# Reading a Nanobody Interface on a Sigma-70 Region 2 Domain

The target is an RNA polymerase sigma-70 region 2 domain-containing protein from Sphingobacteriia.

Target sequence: MKEFEKYTDGEVIQKVVKGETKLFEIIIRRYNPFLYKIGRSYNYKHEDTQDLMQDTFIDVFIGLPKFENRSTLKTWIIKIMLNNCYKMQQKWSAKV

Starting nanobody, numbered (like the target) straight along the chain: EVQLVESGGGLVQAGGSLRLSCVASGITVEDHVLAWYRQPPGNERDWVATIIDDDLLYADSVKGRFTVSRDNAKNTLYLQMNSLEPEDTATYYCWDFNAYIWGQGTLVTVSS

Co-folded model of the target and the binder:
């Protein structure tokens, strides 16, 4: 709890990009509840929502060195999650 | 602090058009991810359209008929609805993914 409050998103980004990659867990803990709610707002099941969240955090981790701070980290992560939700919805529509 | 106020709903004949507005306060629409949802009578709230940067995303059921846009100077999100069908009847909501806030909704009724 207090360790989460110790670092801003900006501080965590800097440390993770410089090699303290275990600190990425802070980002996961901060944004899990938001991402879960996003997946549920698309009426995805619990398991599919969890898969989308995992994919989203992988994408965020990979993209973090290129994050340009044009938006907040929260906004950027939300955009990635929404794109993943949309892609899954398109796959389902193509099957029907 | 954060408020989303939808307007523009009403009764319209099938084939008609309406434009919905979502005026935001307490946030800047260009800095947040906003979306349109709708809730048909007796049904769940369904996603309709989202604007992400320059990308416009639509549910398949409204693609080609609805257009989402925003006016940053007016801090407003729009939904232009054309070729309306009775199944488009719903309460339409503006949603802010960042603030986790819904608007009050505006009712659209499409009669045959």
């Amino acid at each position: 709890m207090k360790e989460f409050e110790k670092y801003t998103d900006g501080e965590v980004i800097q440390k993770v990009v410089k090699g303290e990659t275990k600190l990425f867990e802070i980002i996961i803990r901060r944004y899990n509840p938001f991402l879960y709610k996003i997946g549920r707002s698309y009426n995805y099941k619990h398991e599919d929502t969890q898969d989308l969240m995992q994919d989203t955090f992988i994408d965020v981790f990979i993209g973090l060195p290129k994050f340009e701070n044009r938006s907040t980290l929260k906004t950027w992560i939300i955009k990635i999650m929404l794109n993943n939700c949309y892609k899954m919805q398109q796959k389902w529509s193509a099957k029907v | 602090e954060v408020q989303l106020v939808e307007s523009g709903g009403g009764l319209v004949q099938a084939g008609g058009s309406l434009r919905l507005s979502c005026v935001a306060s307490g946030i800047t629409v260009e800095d947040h991810v906003l979306a349109w949802y709708r809730q048909p009578p007796g049904n769940e709230r369904d996603w309709v359209a989202t604007i992400i940067d320059d990308d416009l995303l639509y549910a398949d059921s409204v693609k080609g008929r609805f257009t989402v846009s925003r006016d940053n100077a007016k801090n407003t999100l729009y939904l232009q609805m054309n070729s309306l069908e009775p199944e488009d009847t719903a309460t339409y909501y503006c949603w802010d993914f960042n603030a986790y806030i819904w608007g009050q909704g505006t009712l659209v009724t499409v009669s045959s």

Every structure and ranking here is computed; no binding has been measured.

## CDR1, CDR2 and CDR3 around T75, K79 and I38

Take the starting design as the first parent, meaning the best design so far. In CDR1, the backbone of D31 hydrogen-bonds to the target's T75. In CDR2, D53 forms a salt bridge with the target's K79. What does the step D31N/D53W do?

The variant ranks about level with the parent in the predictions, so the parent stays. The modelled pose shifts: N31 only grazes S41, while the side chain of W53 packs against K37 and hydrogen-bonds to its backbone. Tryptophan cannot replace the lost charge pairing, but its broad aromatic surface may compensate.

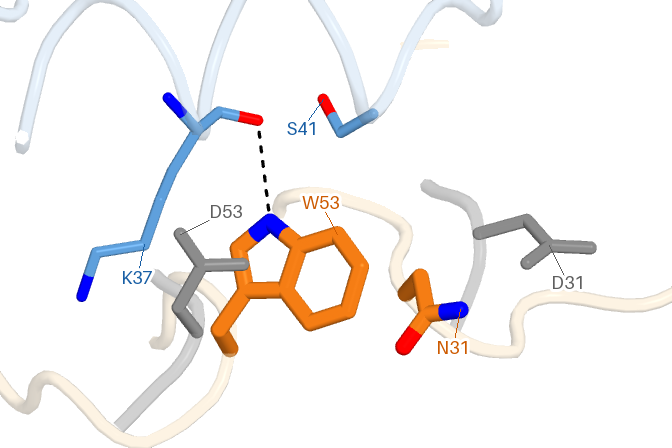
D31N and D53W near target residues K37 and S41, with the old binder laid onto the new pose; old side chains are gray, new ones orange and target residues blue. Only one of the repeated predictions is pictured each time, with dashes for its possible hydrogen bonds; the description keeps to bonds found in a majority of the models.

Now turn to CDR3. F97 packs against I38, I78 and L82 of the target, and Y100 lies against K37. How does F97L/Y100M fare?

It ranks worse, and the parent is kept. The model settles on no reliable placement, so there are no new contacts to read. Both replacements are still nonpolar, so a simple loss of hydrophobic character does not explain the result.

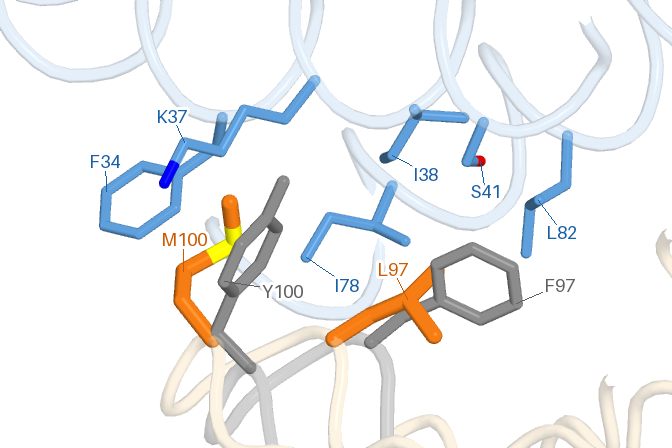
F97L and Y100M, with target residues F34, K37, I38, S41, I78 and L82.

The next step touches all three loops: V33M/L57H/N98M. In the parent, V33 of CDR1 packs on I78, K79 and L82, and L57 of CDR2 on Y86. N98 of CDR3 hydrogen-bonds to T75 and, through its backbone, to K74. Does the trio help?

The modelled interface deteriorates, and the parent stands. No dependable pose emerges, and the three edits cannot be separated. One likely contributor is M98, whose side chain cannot replace a polar hydrogen bond to T75.

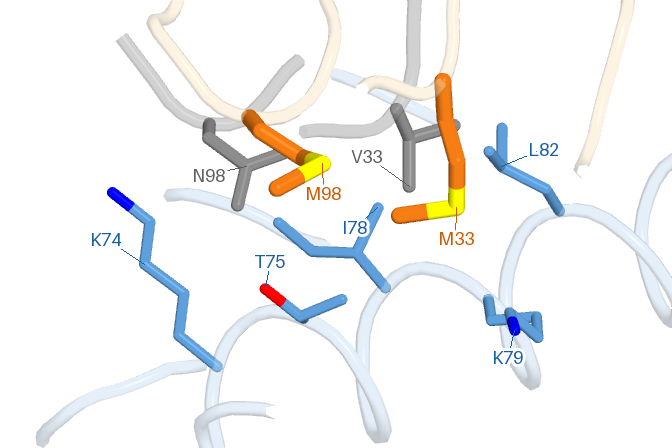
V33M and N98M, with target residues K74, T75, I78, K79 and L82.

## CDR2 and CDR3 between K79 and K37

I52, in CDR2, packs on the target's K79 and L82. What follows from a single edit, I52G?

The edit is predicted to destabilize the complex, and the parent remains. The new pose is too uncertain to give contacts. Because I52G is alone, the loss belongs to it: glycine has no side chain, which probably strips away the nonpolar surface facing L82 and K79.

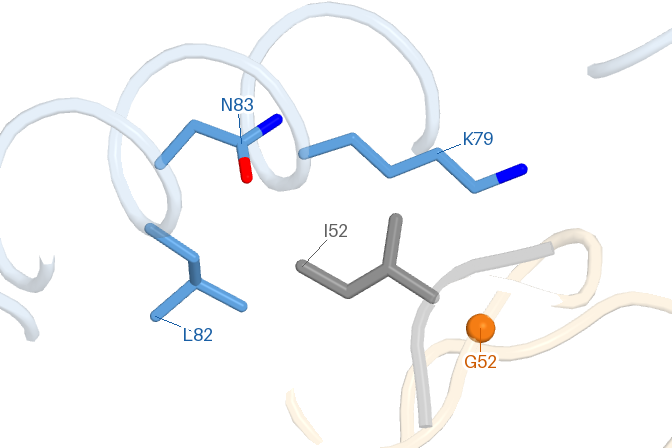
I52G laid onto the earlier design's pose, with target residues K79, L82 and N83.

Consider D53E/Y100R. D53 pairs with K79, and Y100 packs on K37. Glutamate keeps the negative charge, while arginine brings a positive one. Where does this step land?

It ranks worse than the parent, which carries on unchanged. The prediction gives no trustworthy contacts for either new residue. A plausible reason is that R100 puts a positive charge near the positive K37, though E53 may share the blame.

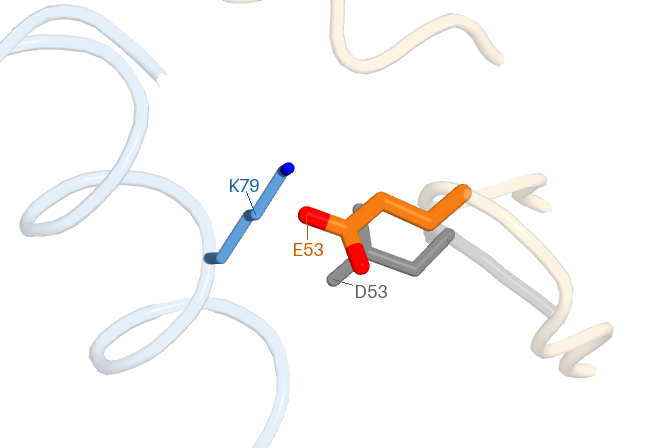
D53E laid onto the earlier design's pose, with target residue K79.

I52 and F97 both press on L82, the first from CDR2 and the second from CDR3. I52 also covers K79, and F97 also covers I38 and I78. What happens with I52P/F97M?

The modelled interface deteriorates, so neither edit is carried forward. Again the pose is unresolved. Proline restricts the backbone, which may suit this loop poorly, but the effect of M97 cannot be told apart from it.

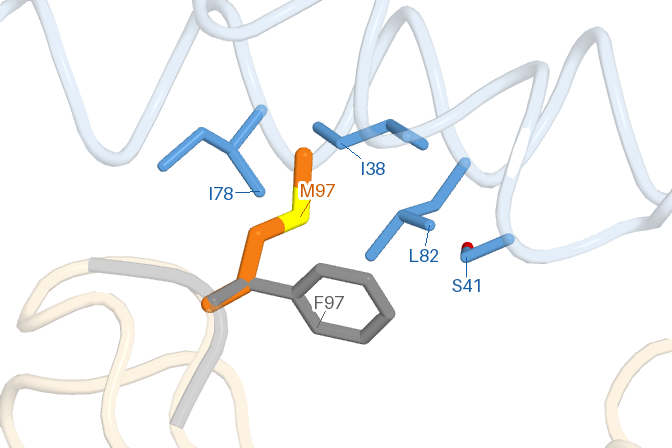
F97M laid onto the earlier design's pose, with target residues I38, S41, I78 and L82.

Next comes Y58N/Y100L. Y58, in CDR2, makes only slight contact with Y86, while Y100 packs on K37. Is this pair an advantage?

The step is predicted to stabilize the complex by a large margin. Its design becomes the parent, carrying N58 and L100. N58 still just brushes Y86, whereas L100 packs on F34 as well as K37. Nonpolar leucine plausibly suits F34, but the edits came together, so the credit stays shared.

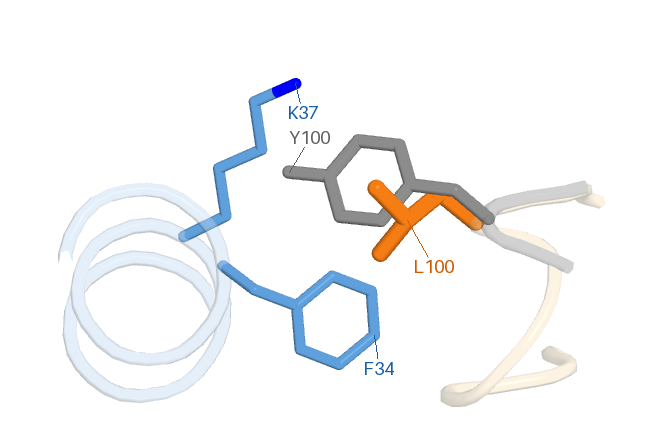
Y100L, with target residues F34 and K37.

With that parent, I52 still packs on K79 and L82, and D53 still pairs with K79. What does I52R/D53G do to this corner?

It ranks far worse, and the parent is retained. No contact can be assigned with confidence. The step removes a negative charge and adds a positive one beside the positively charged K79, a likely source of repulsion.

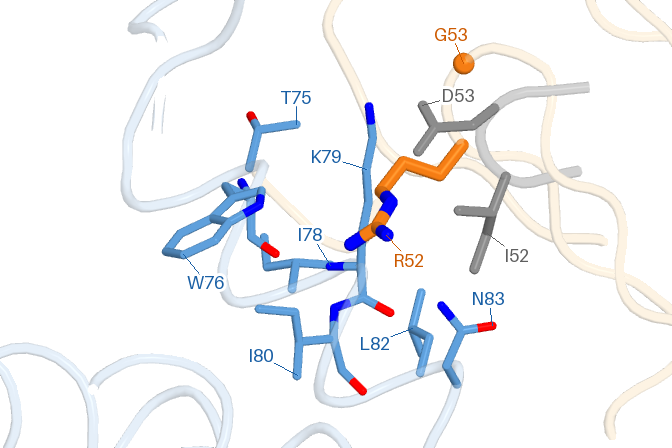
I52R and D53G laid onto the earlier design's pose, with target residues T75, W76, I78, K79, I80, L82 and N83.

## The CDR3 tip and its CDR2 neighbors

Three adjacent CDR3 residues change in F97I/N98D/A99D. F97 packs on I38, I78 and L82. N98 packs on I78 and hydrogen-bonds to T75 and, by its backbone, to K74. A99 has no steady contact with the target. How does the trio compare?

The modelled interface improves, and I97, D98 and D99 join the parent. I97 and D98 keep the contacts of the residues they replace, and D99 still has none. Elsewhere, W95 now packs on I38 and S41, while the backbone hydrogen bond from D31 to T75 disappears. The added aromatic packing may explain the gain, but no single edit can claim it.

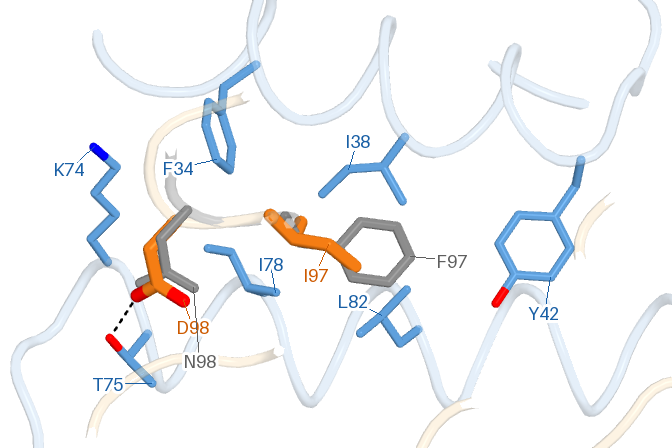
F97I and N98D, with target residues F34, I38, Y42, K74, T75, I78 and L82.

Now try L57F/D98E. L57 packs on Y86; D98 contacts K74, T75 and I78. Each new side chain is larger than the old one but similar in character. Does the extra size pay?

The step ranks far worse, leaving the parent in place. The model offers no firm pose. Crowding is a reasonable suspicion, but no contacts are available to confirm it.

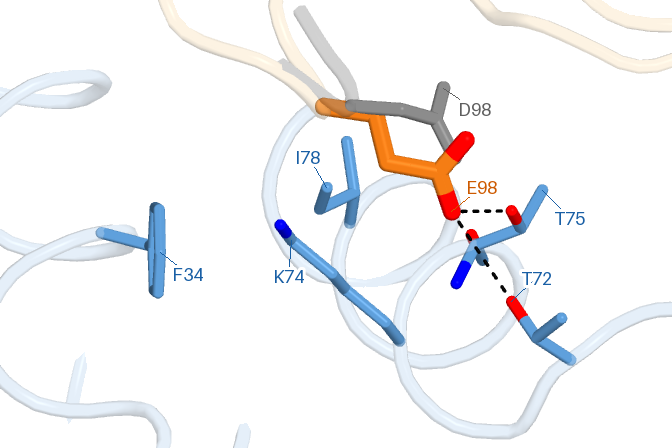
D98E, with target residues F34, T72, K74, T75 and I78.

What of L57G/N58R/I97Q? L57 packs on Y86, N58 touches it only lightly, and I97 sits against I38, I78 and L82.

The complex is predicted to be strongly destabilized, and the parent is kept. G57 makes only marginal contact with K91 and W92, R58 hydrogen-bonds to S93, and Q97 hydrogen-bonds to Y42. The side chain of Y37 gains a hydrogen bond to the backbone of S41, and T50 gains one to Y42. Lost are the packing of V33 on L82 and the hydrogen bonds to N43 from D46 and the backbone of R45. New polar contacts probably do not repay the nonpolar packing given up, though the three edits remain entangled.

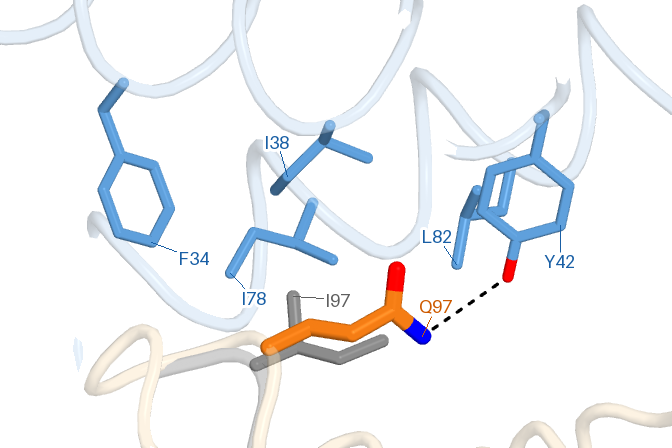
I97Q, with target residues F34, I38, Y42, I78 and L82.

L57T/D98S/L100R alters the contact with Y86, the group around K74, T75 and I78, and the packing of L100 on F34. What is the result?

The modelled interface deteriorates greatly, and none of these edits survives. No pose is reliable enough to interpret. Arginine replaces a nonpolar residue near F34 and K37, so charge repulsion from K37 may contribute.

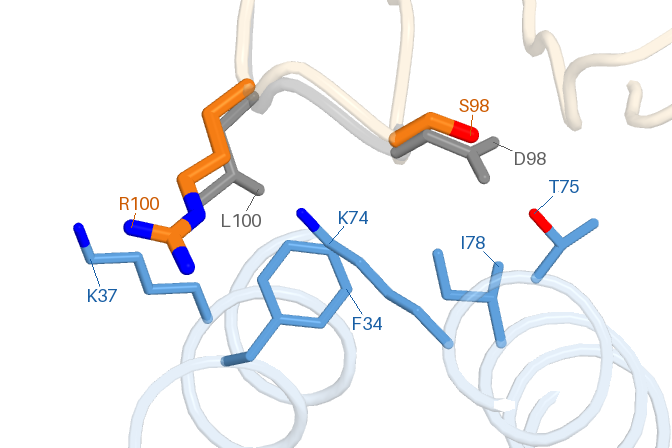
D98S and L100R laid onto the earlier design's pose, with target residues F34, K37, K74, T75 and I78.

## CDR2 beside Y86, with CDR1 and CDR3 around it

N58 makes only faint contact with Y86. What does N58H, on its own, change?

Very little: the variant ranks about the same, and N58 stays in the parent. H58 also only skims Y86. With so little contact before or after, a small effect is unsurprising.

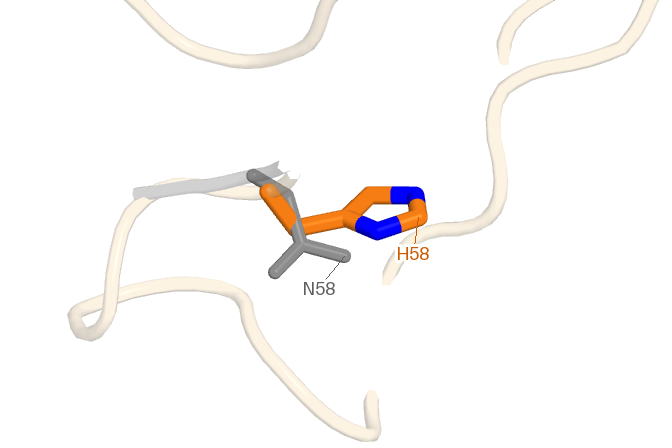
N58H, with no target residue close enough to be drawn.

V33I/L100G enlarges one nonpolar side chain and removes another. V33 packs on I78, K79 and L82, and L100 on F34. Is this a good exchange?

It ranks far worse, so the parent holds. I33 packs on T75 and I78 but no longer on K79 or L82, and G100 has only a trace of contact with K37. Also gone are the hydrogen bonds from D46 to N43 and from D60 to S93, and the packing of W47 on Q89. Losing the leucine side chain over F34 is a likely cost, though V33I may add to it.

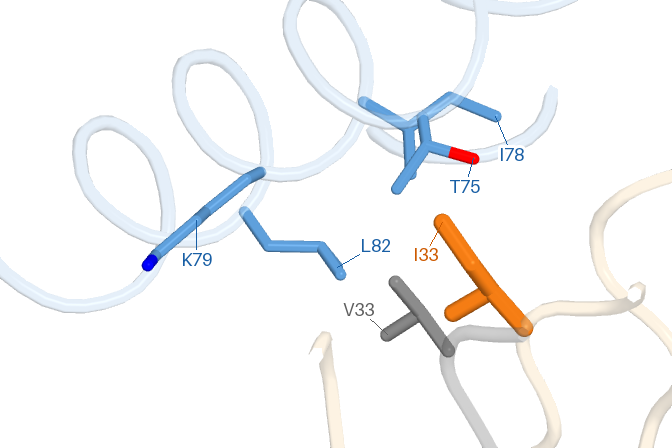
V33I, with target residues T75, I78, K79 and L82.

L57I/N58R/D98E combines a close nonpolar swap, a new positive charge and a longer acid. L57 packs on Y86, which N58 barely meets, and D98 contacts K74, T75 and I78. How does the combination rank?

Far worse, with the parent unchanged. Yet I57 still packs on Y86, R58 still makes minimal contact there, and E98 keeps every contact of D98. The only listed loss is V33 packing on I78. These contacts do not account for so large a drop.

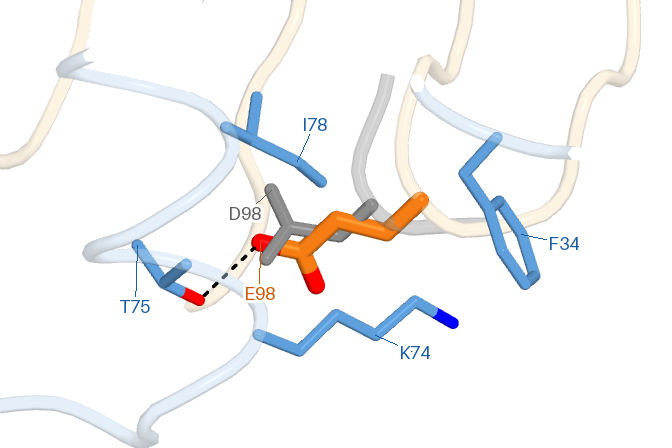
D98E, with target residues F34, K74, T75 and I78.

T50, in CDR2, lies at the edge of contact with Y42 and L82. What does the lone edit T50I do?

It is predicted to destabilize the complex severely, and T50 is retained. The pose changes, and I50 has only light contact with I78 and L82. This loss can be assigned to the edit itself; the bulkier, nonpolar side chain may not be tolerated in the original arrangement.

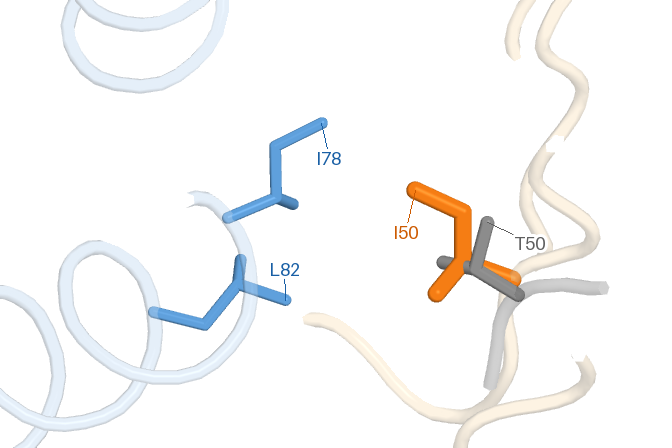
T50I near target residues I78 and L82, with the old binder laid onto the new pose.

L57 packs on Y86. The single edit L57Q exchanges a nonpolar side chain for a polar one. Does the interface accept it?

The variant ranks better, and Q57 enters the parent. It still packs on Y86 and adds a hydrogen bond to N83. Since nothing else was edited, the predicted gain belongs to L57Q, probably because glutamine adds a polar interaction without giving up the packing.

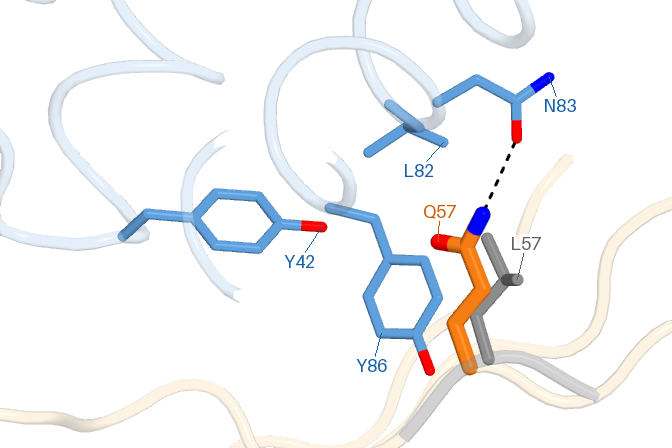
L57Q, with target residues Y42, L82, N83 and Y86.

Finally, Q57L/L100D restores leucine at 57 and puts an acid at 100. Q57 contacts N83 and Y86, and L100 packs on F34 and K37. Can a charge near K37 make up the difference?

The step ranks worse, and the parent is kept. L57 packs on Y86 without the hydrogen bond to N83. D100 forms a salt bridge with K37 and still packs on it, but loses F34, which I97 now contacts. Reversing L57Q probably costs something; the separate effect of L100D is unresolved.

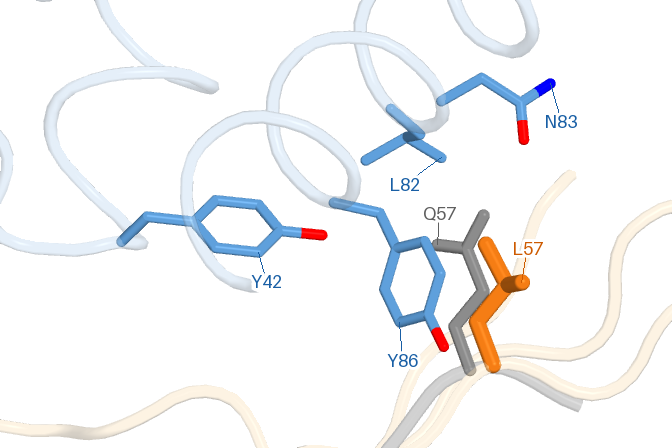
Q57L, with target residues Y42, L82, N83 and Y86.

The overall best is therefore the L57Q design, predicted to rank far better than the starting one. It carries L57Q/Y58N/F97I/N98D/A99D/Y100L.

Final nanobody: EVQLVESGGGLVQAGGSLRLSCVASGITVEDHVLAWYRQPPGNERDWVATIIDDDLQNADSVKGRFTVSRDNAKNTLYLQMNSLEPEDTATYYCWDIDDLIWGQGTLVTVSS

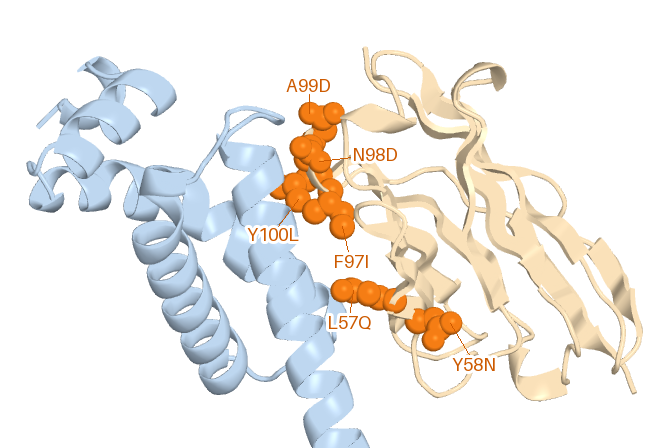
The whole final complex, with the target in pale blue, the binder in pale orange and the side chains that differ from the start as orange spheres.

## What this target wants from a binder

The predictions favor a nonpolar center with polar contacts around it. At 97, isoleucine covers I38, I78 and L82. Glutamine there appears in a much worse step, but so do leucine and methionine in worse ones, so being nonpolar may not be enough. At 100, leucine suits F34 and K37; arginine, glycine, aspartate and methionine all appear in losing steps, always with other edits.

In CDR2, keep a nonpolar side chain at 52 against K79 and L82: glycine alone ranks worse. Threonine is favored at 50, where isoleucine alone is strongly disfavored. Glutamine at 57 has the clearest support, packing on Y86 and reaching N83. An acid at 53 can pair with K79, although the step with tryptophan there ranks level, so that charge may not be essential.

Position 98 favors a short polar residue that contacts K74 and T75. Asparagine and aspartate both do so; glutamate, serine and methionine appear only in losing combinations. Valine at 33 is the safer choice, with its alternatives likewise tested only in company. Position 58 seems tolerant of asparagine or histidine, but arginine occurs in two much worse combinations.

The framework also contributes: Y37 meets S41, W47 meets Y42 and Y86, R45 and D46 meet N43, and D60 meets S93. None of these was edited, so preserving them is a cautious choice rather than a tested rule. Above all, avoid stripping nonpolar side chains from the center, and be wary of adding positive charge beside K37 or K79.